# Editing a nanobody against a MaoC domain dehydratase

The target is a MaoC domain protein dehydratase from Acidobacteriaceae.

Target sequence: MNLYRWPDIHLGLAHSFEAVFTEQMTKNFAELSGDINPLHVDAEYAAAAGFASPVIFGLMSSALYSQLAGVYLPGKYALLQGIDLDFNAPCFVGEVLTVKGEVTFMTEAYHRFEAKASIRKKDGKLVSKATLRIGFHGE

Starting nanobody, numbered sequentially along its chain: QVQLQESGGGLVQAGGSLRLSCKASGILFRIGDVTWYRQAPGKERELVALIFSDGFINTVDSVKGRFTISRDNVQNTVYLEMNNLKPEDTAVYYCNAEIFRDWADYWGQGTQVTVSS

A model of the two together, with the target as the first chain:
Amino acid sequence: MNLYRWPDIHLGLAHSFEAVFTEQMTKNFAELSGDINPLHVDAEYAAAAGFASPVIFGLMSSALYSQLAGVYLPGKYALLQGIDLDFNAPCFVGEVLTVKGEVTFMTEAYHRFEAKASIRKKDGKLVSKATLRIGFHGE
Amino acid sequence: QVQLQESGGGLVQAGGSLRLSCKASGILFRIGDVTWYRQAPGKERELVALIFSDGFINTVDSVKGRFTISRDNVQNTVYLEMNNLKPEDTAVYYCNAEIFRDWADYWGQGTQVTVSS
């Protein structure tokens, strides 16, 4: 858990971490979200659509951006105020994903910054990218 | 404009070593996230190793323990130290630099590595 406050923030400040999703996490997300689309939960349907296995929900893998903001960049004092997402490729249970975020824009008047972030597979394939708008609670 | 120049390739005998360099020029900020790829004749381009601006490193299993990636942020240069080279390492090696500020990436033109038995 990082404890960055506004004075610690500067352009180029970055953080990265790895994550792996399990089948149980997929089941939990389907229950949580109500998204039962067969692409994510039905192996036969996914295979007919040309995928090796059910596709991880785009918003499930994007939950790692919440971890980036709330745990690491800036961490505990974060208020995630907005996110812009682009989904570039599917990912699957068991794949090692790397999340990397970097501060790319800062607004001193409001103690707010933007972080650009990406999720990639181990072979470098881009899964998604995001721009996070982040402030600090109590400010 | 950002320009990348690979260097350090060449012909080497199996078991030998080479050090590749990827040097960025033409811009004021650091080189960013750098990935080394390689492409052998008739094969698809594949990732070899990467280094992020925060120091995170990923190296593919086929070269782990033999190749080491490192960066020099003062010189805007990333290195790929290749040891115990094998004929299957023969390829054109490319560097790619990603600059998050603009979602821009840049490619070098490649440097040939040839490993003879």

Every structure and effect reported here comes from computational prediction rather than measurement.

## Variant 1

Q: Would D33E/S53T/F100W be expected to strengthen the binder's grip on the target?

A: No, the predicted grip is far weaker. In the starting design, CDR1's D33 forms a salt bridge with target K100, CDR2's S53 hydrogen-bonds to target K100 and E102, and CDR3's F100 rests against both. The variant cannot be placed reliably. All three side chains grow, which may crowd this shared patch. The starting design remains the current lead.

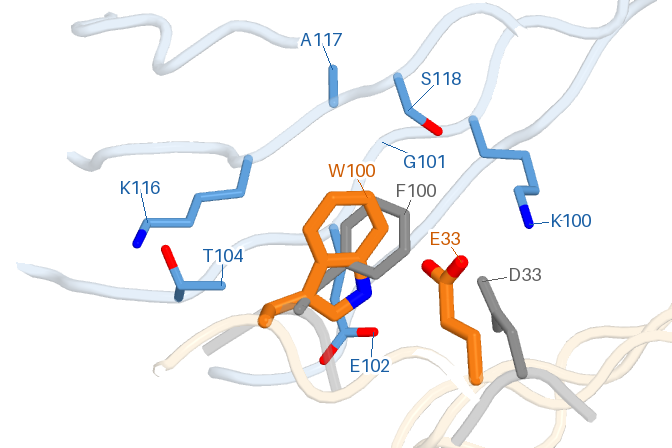
F100W and D33E near target K100, E102 and K116, with old side chains gray, new ones orange and target residues blue. These views use one predicted model apiece and draw its polar contacts as dashes; the text follows the consensus of the predictions, so the two can differ.

## Variant 2

Q: Assume F52S/S53W/N58I are introduced in CDR2. Is binding predicted to drop?

A: Yes, it is predicted to drop steeply, with no dependable bound arrangement. Serine removes the F52 ring that lies against target S16, T98 and K100. Tryptophan puts bulk in place of S53's small hydroxyl, and isoleucine lacks the amide of N58, which hydrogen-bonds to the backbone of target K122. Any of these could be responsible.

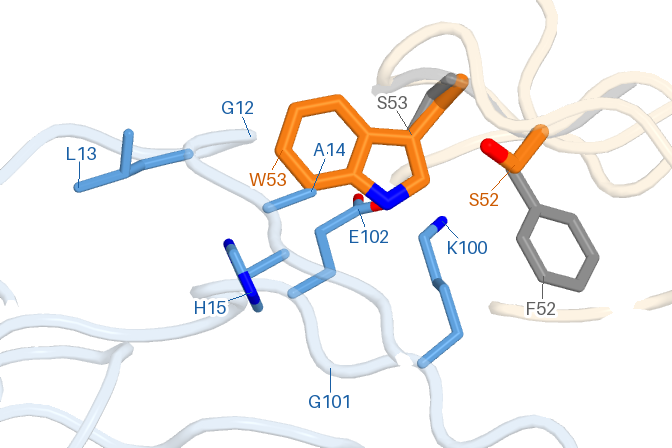
S53W and F52S laid onto the earlier pose, near target A14, K100 and E102.

## Variant 3

Q: What is the predicted impact of D33Y/F56W on binding strength?

A: Predicted strength decreases, and the binder shifts on the target. Y33 gives up the salt bridge, instead touching target A14, K100 and G101 and hydrogen-bonding to the H15 and G101 backbones. In CDR2, F56 covers target S16, E18 and T98, whereas W56 finds no lasting partner. Binder F52 and L47 also lose contacts, and new ones from framework T35 and Y37 apparently do not compensate.

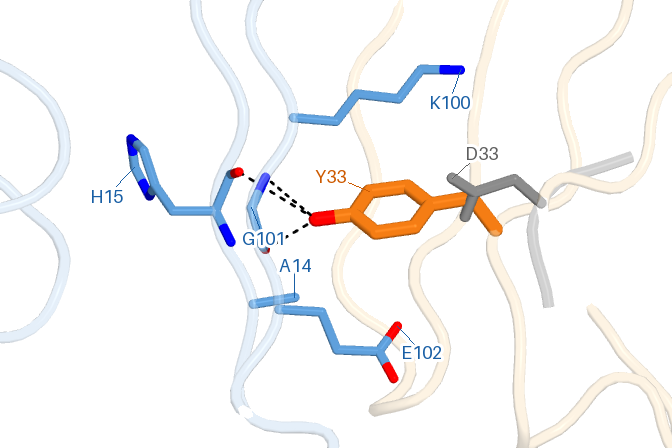
D33Y beside target A14, H15, K100 and G101.

## Variant 4

Q: How does G32S/F100Y/R101G rate in the prediction: helps, hurts or neutral?

A: Neutral, so the edits are not kept. Y100 preserves the ring's contacts with target K100, E102, K116 and A117 and adds a hydrogen bond to S118. Binder G101 retains arginine's hydrogen bond to target K116, since that bond uses the binder's backbone. Position 32 has no steady contact either way. The contacts do not explain why the added bond brings no net gain.

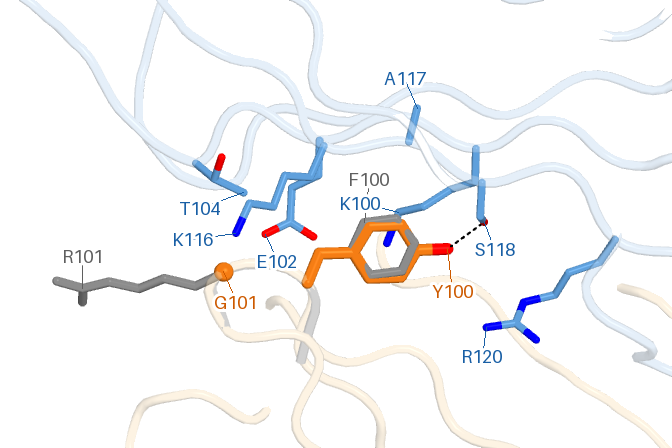
F100Y and R101G near target K100, K116 and S118.

## Variant 5

Q: Would D33Y/E98F tighten the modelled grip?

A: No, it loosens greatly, and the binder's position becomes uncertain. Two salt bridges are removed together: binder D33 with target K100, and CDR3's E98 with target R120. D33Y has now appeared in two poorer variants, which suggests the acid at 33 matters, although neither tests it alone.

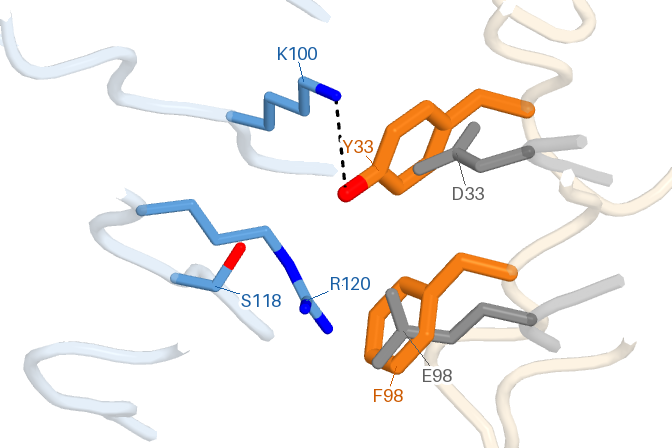
D33Y and E98F near target K100, S118 and R120.

## Variant 6

Q: Suppose the binder carries S53T/F100G/W103A. Is binding predicted to fall?

A: Yes, a large fall is predicted, and no convincing complex emerges. In the current lead, CDR3's F100 and W103 both lean on target K116 and A117, with W103 also reaching K129. Aromatic rings can lie along the hydrocarbon stems of lysines, and glycine and alanine offer almost none of that surface. S53T may contribute too.

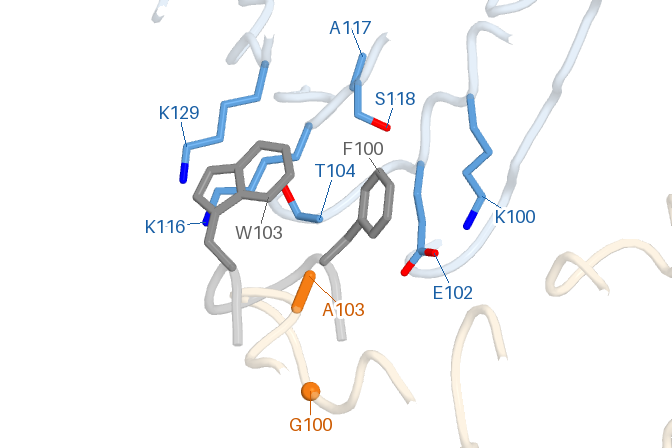
F100G and W103A laid onto the earlier pose, near target K100, K116, A117 and K129.

## Variant 7

Q: How is S53T/F56N expected to affect binding strength?

A: Expected strength decreases sharply, leaving no trustworthy placement. Asparagine is smaller and more polar than the F56 ring spanning target S16, E18 and T98. Threonine keeps a hydroxyl at 53 but adds a methyl group near target K100 and E102. The two effects cannot be separated.

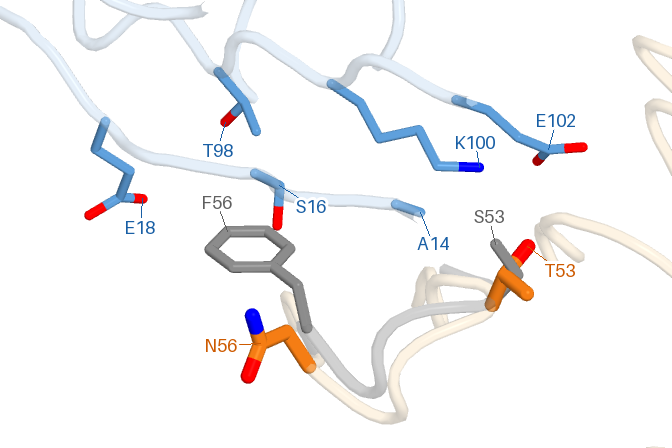
F56N and S53T laid onto the earlier pose, near target S16, E18, T98 and K100.

## Variant 8

Q: Is F52Y/F100Y predicted to help, hurt or be neutral?

A: It helps, and this variant becomes the current lead. Each edit keeps a ring and adds a hydroxyl. Y52 stays against target T98 and K100 but leaves S16, where binder D54 gains contact. Y100 again hydrogen-bonds to target S118 while preserving the ring's contacts. That bond suits the site, but it also appears in neutral variant 4, so the credit belongs to the pair.

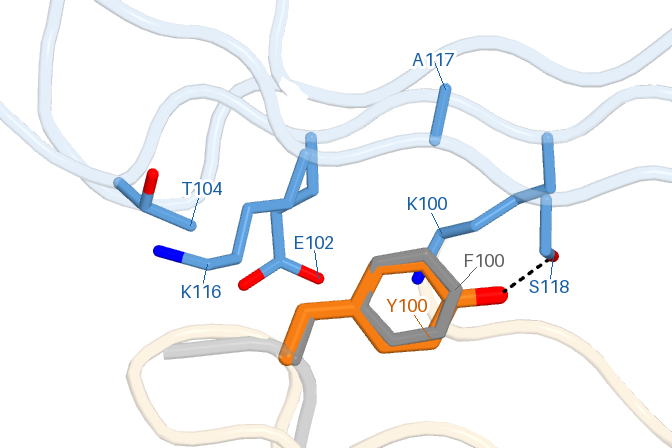
F100Y among target K100, E102, K116, A117 and S118.

## Variant 9

Q: Would G32P/E98F give the current lead a stronger predicted hold?

A: Yes, the predicted hold strengthens, and both edits carry forward. F98 only grazes target R120, so that salt bridge is evidently dispensable here. Binder W103 extends to target A130, while D33 loses some packing against target K100. P32 has no steady target contact, though replacing flexible glycine with proline may stiffen CDR1. The contacts alone do not account for the gain.

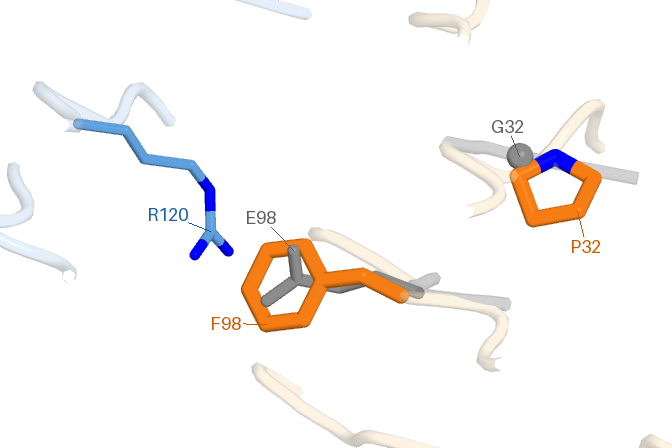
E98F and G32P, shown with target R120.

## Variant 10

Q: Assume S53I/N58V are made next. Does predicted binding drop?

A: Yes, it drops heavily, and the binder has no clear resting place. Two polar CDR2 residues become branched and nonpolar. Neither new side chain can hydrogen-bond, so the links from S53 to target K100 and E102 and from N58 to the target K122 backbone are the likely casualties.

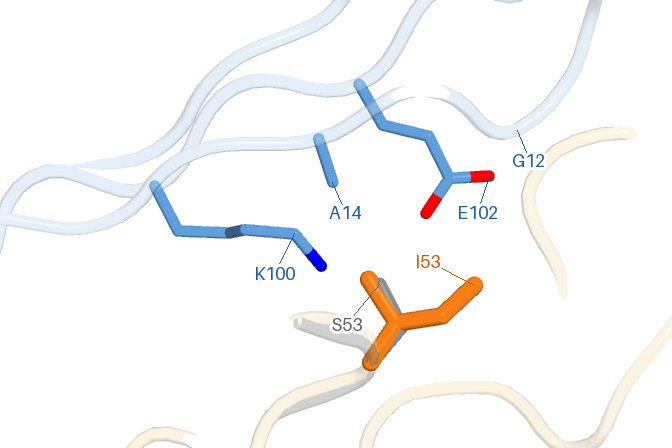
S53I laid onto the earlier pose, near target A14, K100 and E102.

## Variant 11

Q: What does N58L/F98L do to computed binding strength?

A: Computed strength decreases greatly. L58 touches target K122 but loses the hydrogen bond to its backbone, so similar size seems a poor substitute for asparagine's chemistry. L98, like F98, hardly meets target R120. CDR3 also loses R101's backbone bond to target K116 and W103's contact with A130, suggesting that the damage spreads beyond the edited residues.

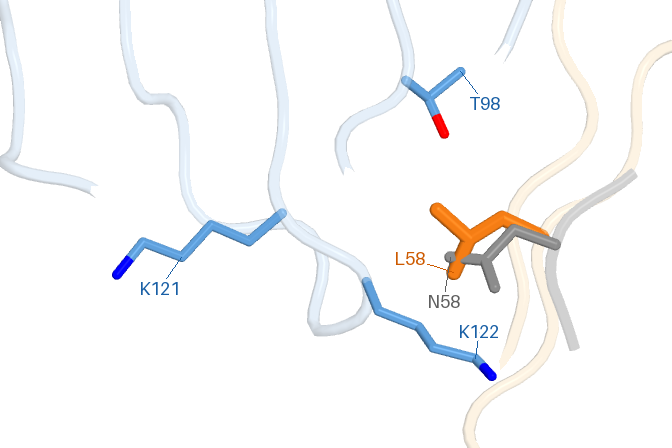
N58L near target T98, K121 and K122.

## Variant 12

Q: Rate the predicted effect of S53E/W103R: helps, hurts or neutral?

A: It hurts badly, and the bound arrangement is unresolved. Glutamate at 53 could pair with target K100, but it is longer than serine and would also approach acidic E102. Arginine at 103 replaces a broad ring with a positive charge between target K116 and K129. Either charge could plausibly be repelled.

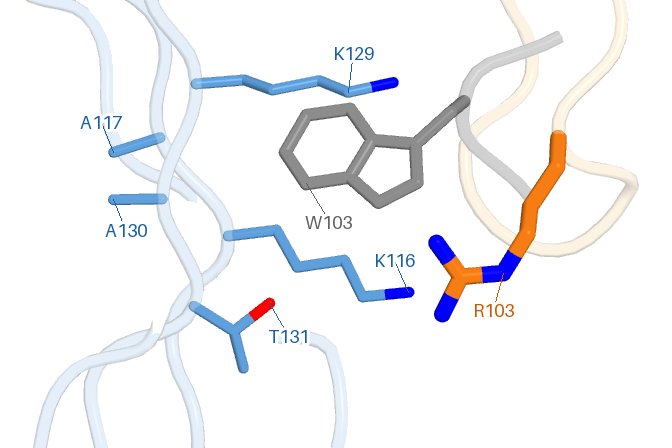
W103R laid onto the earlier pose, near target K116, A117, K129 and A130.

## Variant 13

Q: Would R101D/D102S/D105E in CDR3 strengthen the modelled grip?

A: Yes, the modelled grip strengthens, making this the current lead. Binder D101 keeps the backbone bond to target K116 and gains contact with T104, despite bringing a like charge near target E102. Binder positions 102 and 105 have no steady target contact before or after. The new contact may help, as may the loop's rearranged charges, but no edit is isolated.

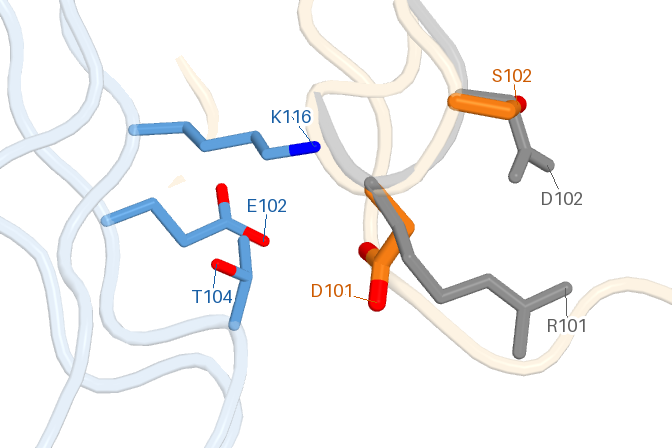
R101D and D102S near target E102, T104 and K116.

## Variant 14

Q: Suppose D54E/F56D are introduced in CDR2. Is binding predicted to decline?

A: Yes, a large decline is predicted. D54 sits against target A14 and H15 and hydrogen-bonds to both the backbone and side chain of S16. The longer E54 gains a salt bridge with target K100 but loses H15 and the backbone bond. D56 hydrogen-bonds to target S16 yet abandons the ring's packing, and binder N58 loses its bond to target K122. The new polar contacts seem not to repay the lost fit.

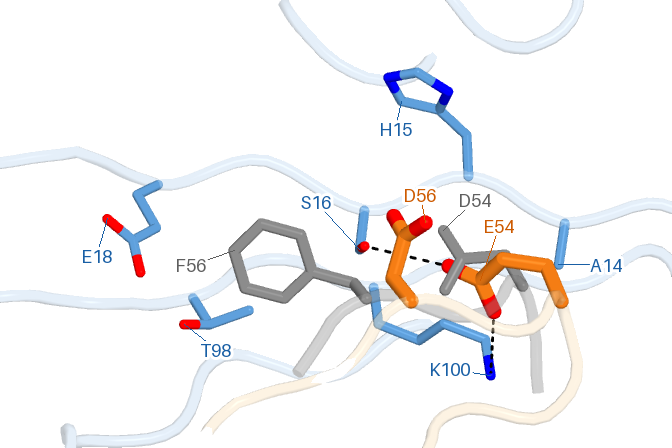
D54E and F56D near target H15, S16, E18 and K100.

## Variant 15

Q: What impact is S53T/Y100L predicted to have on binding strength?

A: Predicted strength decreases markedly. T53 keeps both hydrogen bonds, to target K100 and E102. L100 still touches target K100 and K116 but loses E102, A117 and the bond to S118, while CDR1's R30 moves from target L11 to G12. The missing ring is the clearest suspect, though every variant containing S53T has fared poorly.

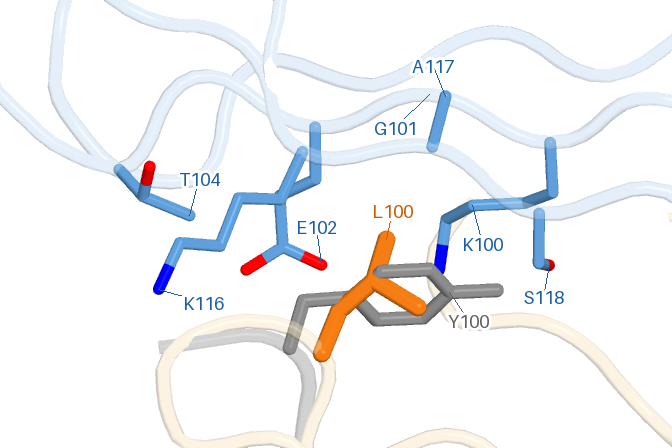
Y100L among target K100, E102, K116, A117 and S118.

## Variant 16

Q: In the prediction, does R30E/N58R help, hurt or make no difference?

A: It hurts considerably, and no reliable complex forms. R30 rests on target L11, and glutamate shortens that side chain and reverses its charge. Arginine at 58 replaces a compact hydrogen-bonding amide with a long positive side chain beside target K122, which may repel it.

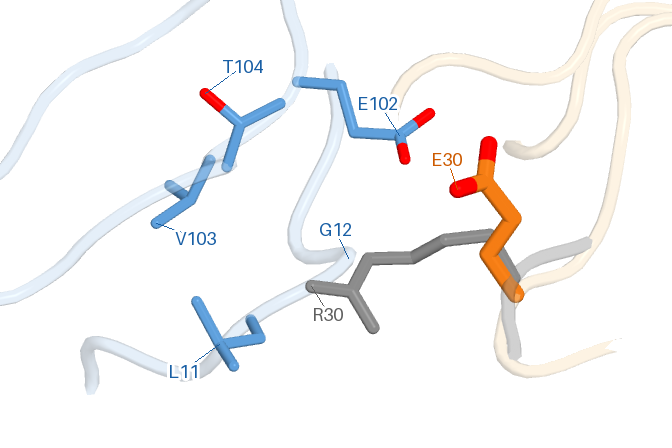
R30E laid onto the earlier pose, near target L11, G12 and E102.

## Variant 17

Q: Would R30H/W103E be expected to improve the binder's hold?

A: No, the expected hold is much weaker, with the binder's placement in doubt. Glutamate might seem suited to target K116 and K129, but it cannot cover them, A117 and A130 as W103 does. Alanine, arginine and glutamate at 103 all accompany large losses, suggesting that the ring matters more than charge. Histidine may also disturb R30's contact with target L11.

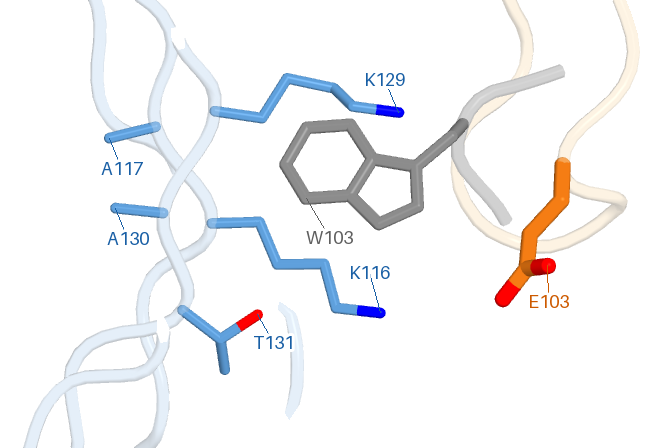
W103E laid onto the earlier pose, near target K116, A117, K129 and A130.

## Variant 18

Q: Assume S53G/Y100K/D101E are introduced. Is binding predicted to drop?

A: Yes, it is predicted to drop a long way, without a credible bound position. Glycine removes the hydroxyl at 53. Lysine replaces the Y100 ring with a positive charge near target K100 and K116, and glutamate lengthens an acid already close to target E102. Each is a plausible cause.

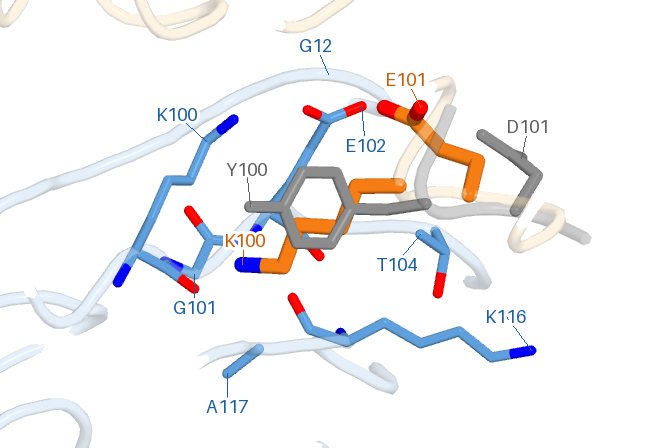
Y100K and D101E laid onto the earlier pose, near target K100, E102 and K116.

## What this target wants from a binder

The best design is variant 13, which accumulates G32P/F52Y/E98F/F100Y/R101D/D102S/D105E. Its interface is confidently modelled, and it is predicted to bind far better than the starting design.

Final sequence: QVQLQESGGGLVQAGGSLRLSCKASGILFRIPDVTWYRQAPGKERELVALIYSDGFINTVDSVKGRFTISRDNVQNTVYLEMNNLKPEDTAVYYCNAFIYDSWAEYWGQGTQVTVSS

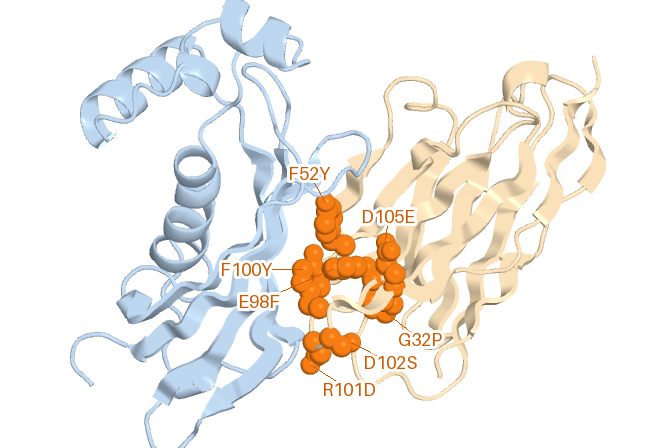
The final complex, with the target pale blue, the binder pale orange and side chains that differ from the start as orange spheres.

The predictions favor aromatic rings laid across the target's lysine-rich strands. Binder Y52 and F56 cover target T98, K100, S16 and E18. Binder Y100 and W103 cover the patch around target K116, A117 and K129, with the tyrosine hydroxyl reaching S118.

Around these rings, they favor short polar side chains: binder D33 for target K100, S53 for K100 and E102, D54 for S16, and N58 for the K122 backbone. Binder R30 and L47 add contacts with target L11 and D123. There is more freedom at binder positions 32, 98, 102 and 105, and at 101, whose hydrogen bond comes from the backbone.

The predictions discourage replacing the rings at 56, 100 and 103 with small or charged residues, enlarging 33 or 54, and changing S53 or N58. Because every variant combines edits, these are patterns rather than isolated effects. Together they suggest keeping close packing and compact hydrogen bonds, even where an edit offers a new salt bridge.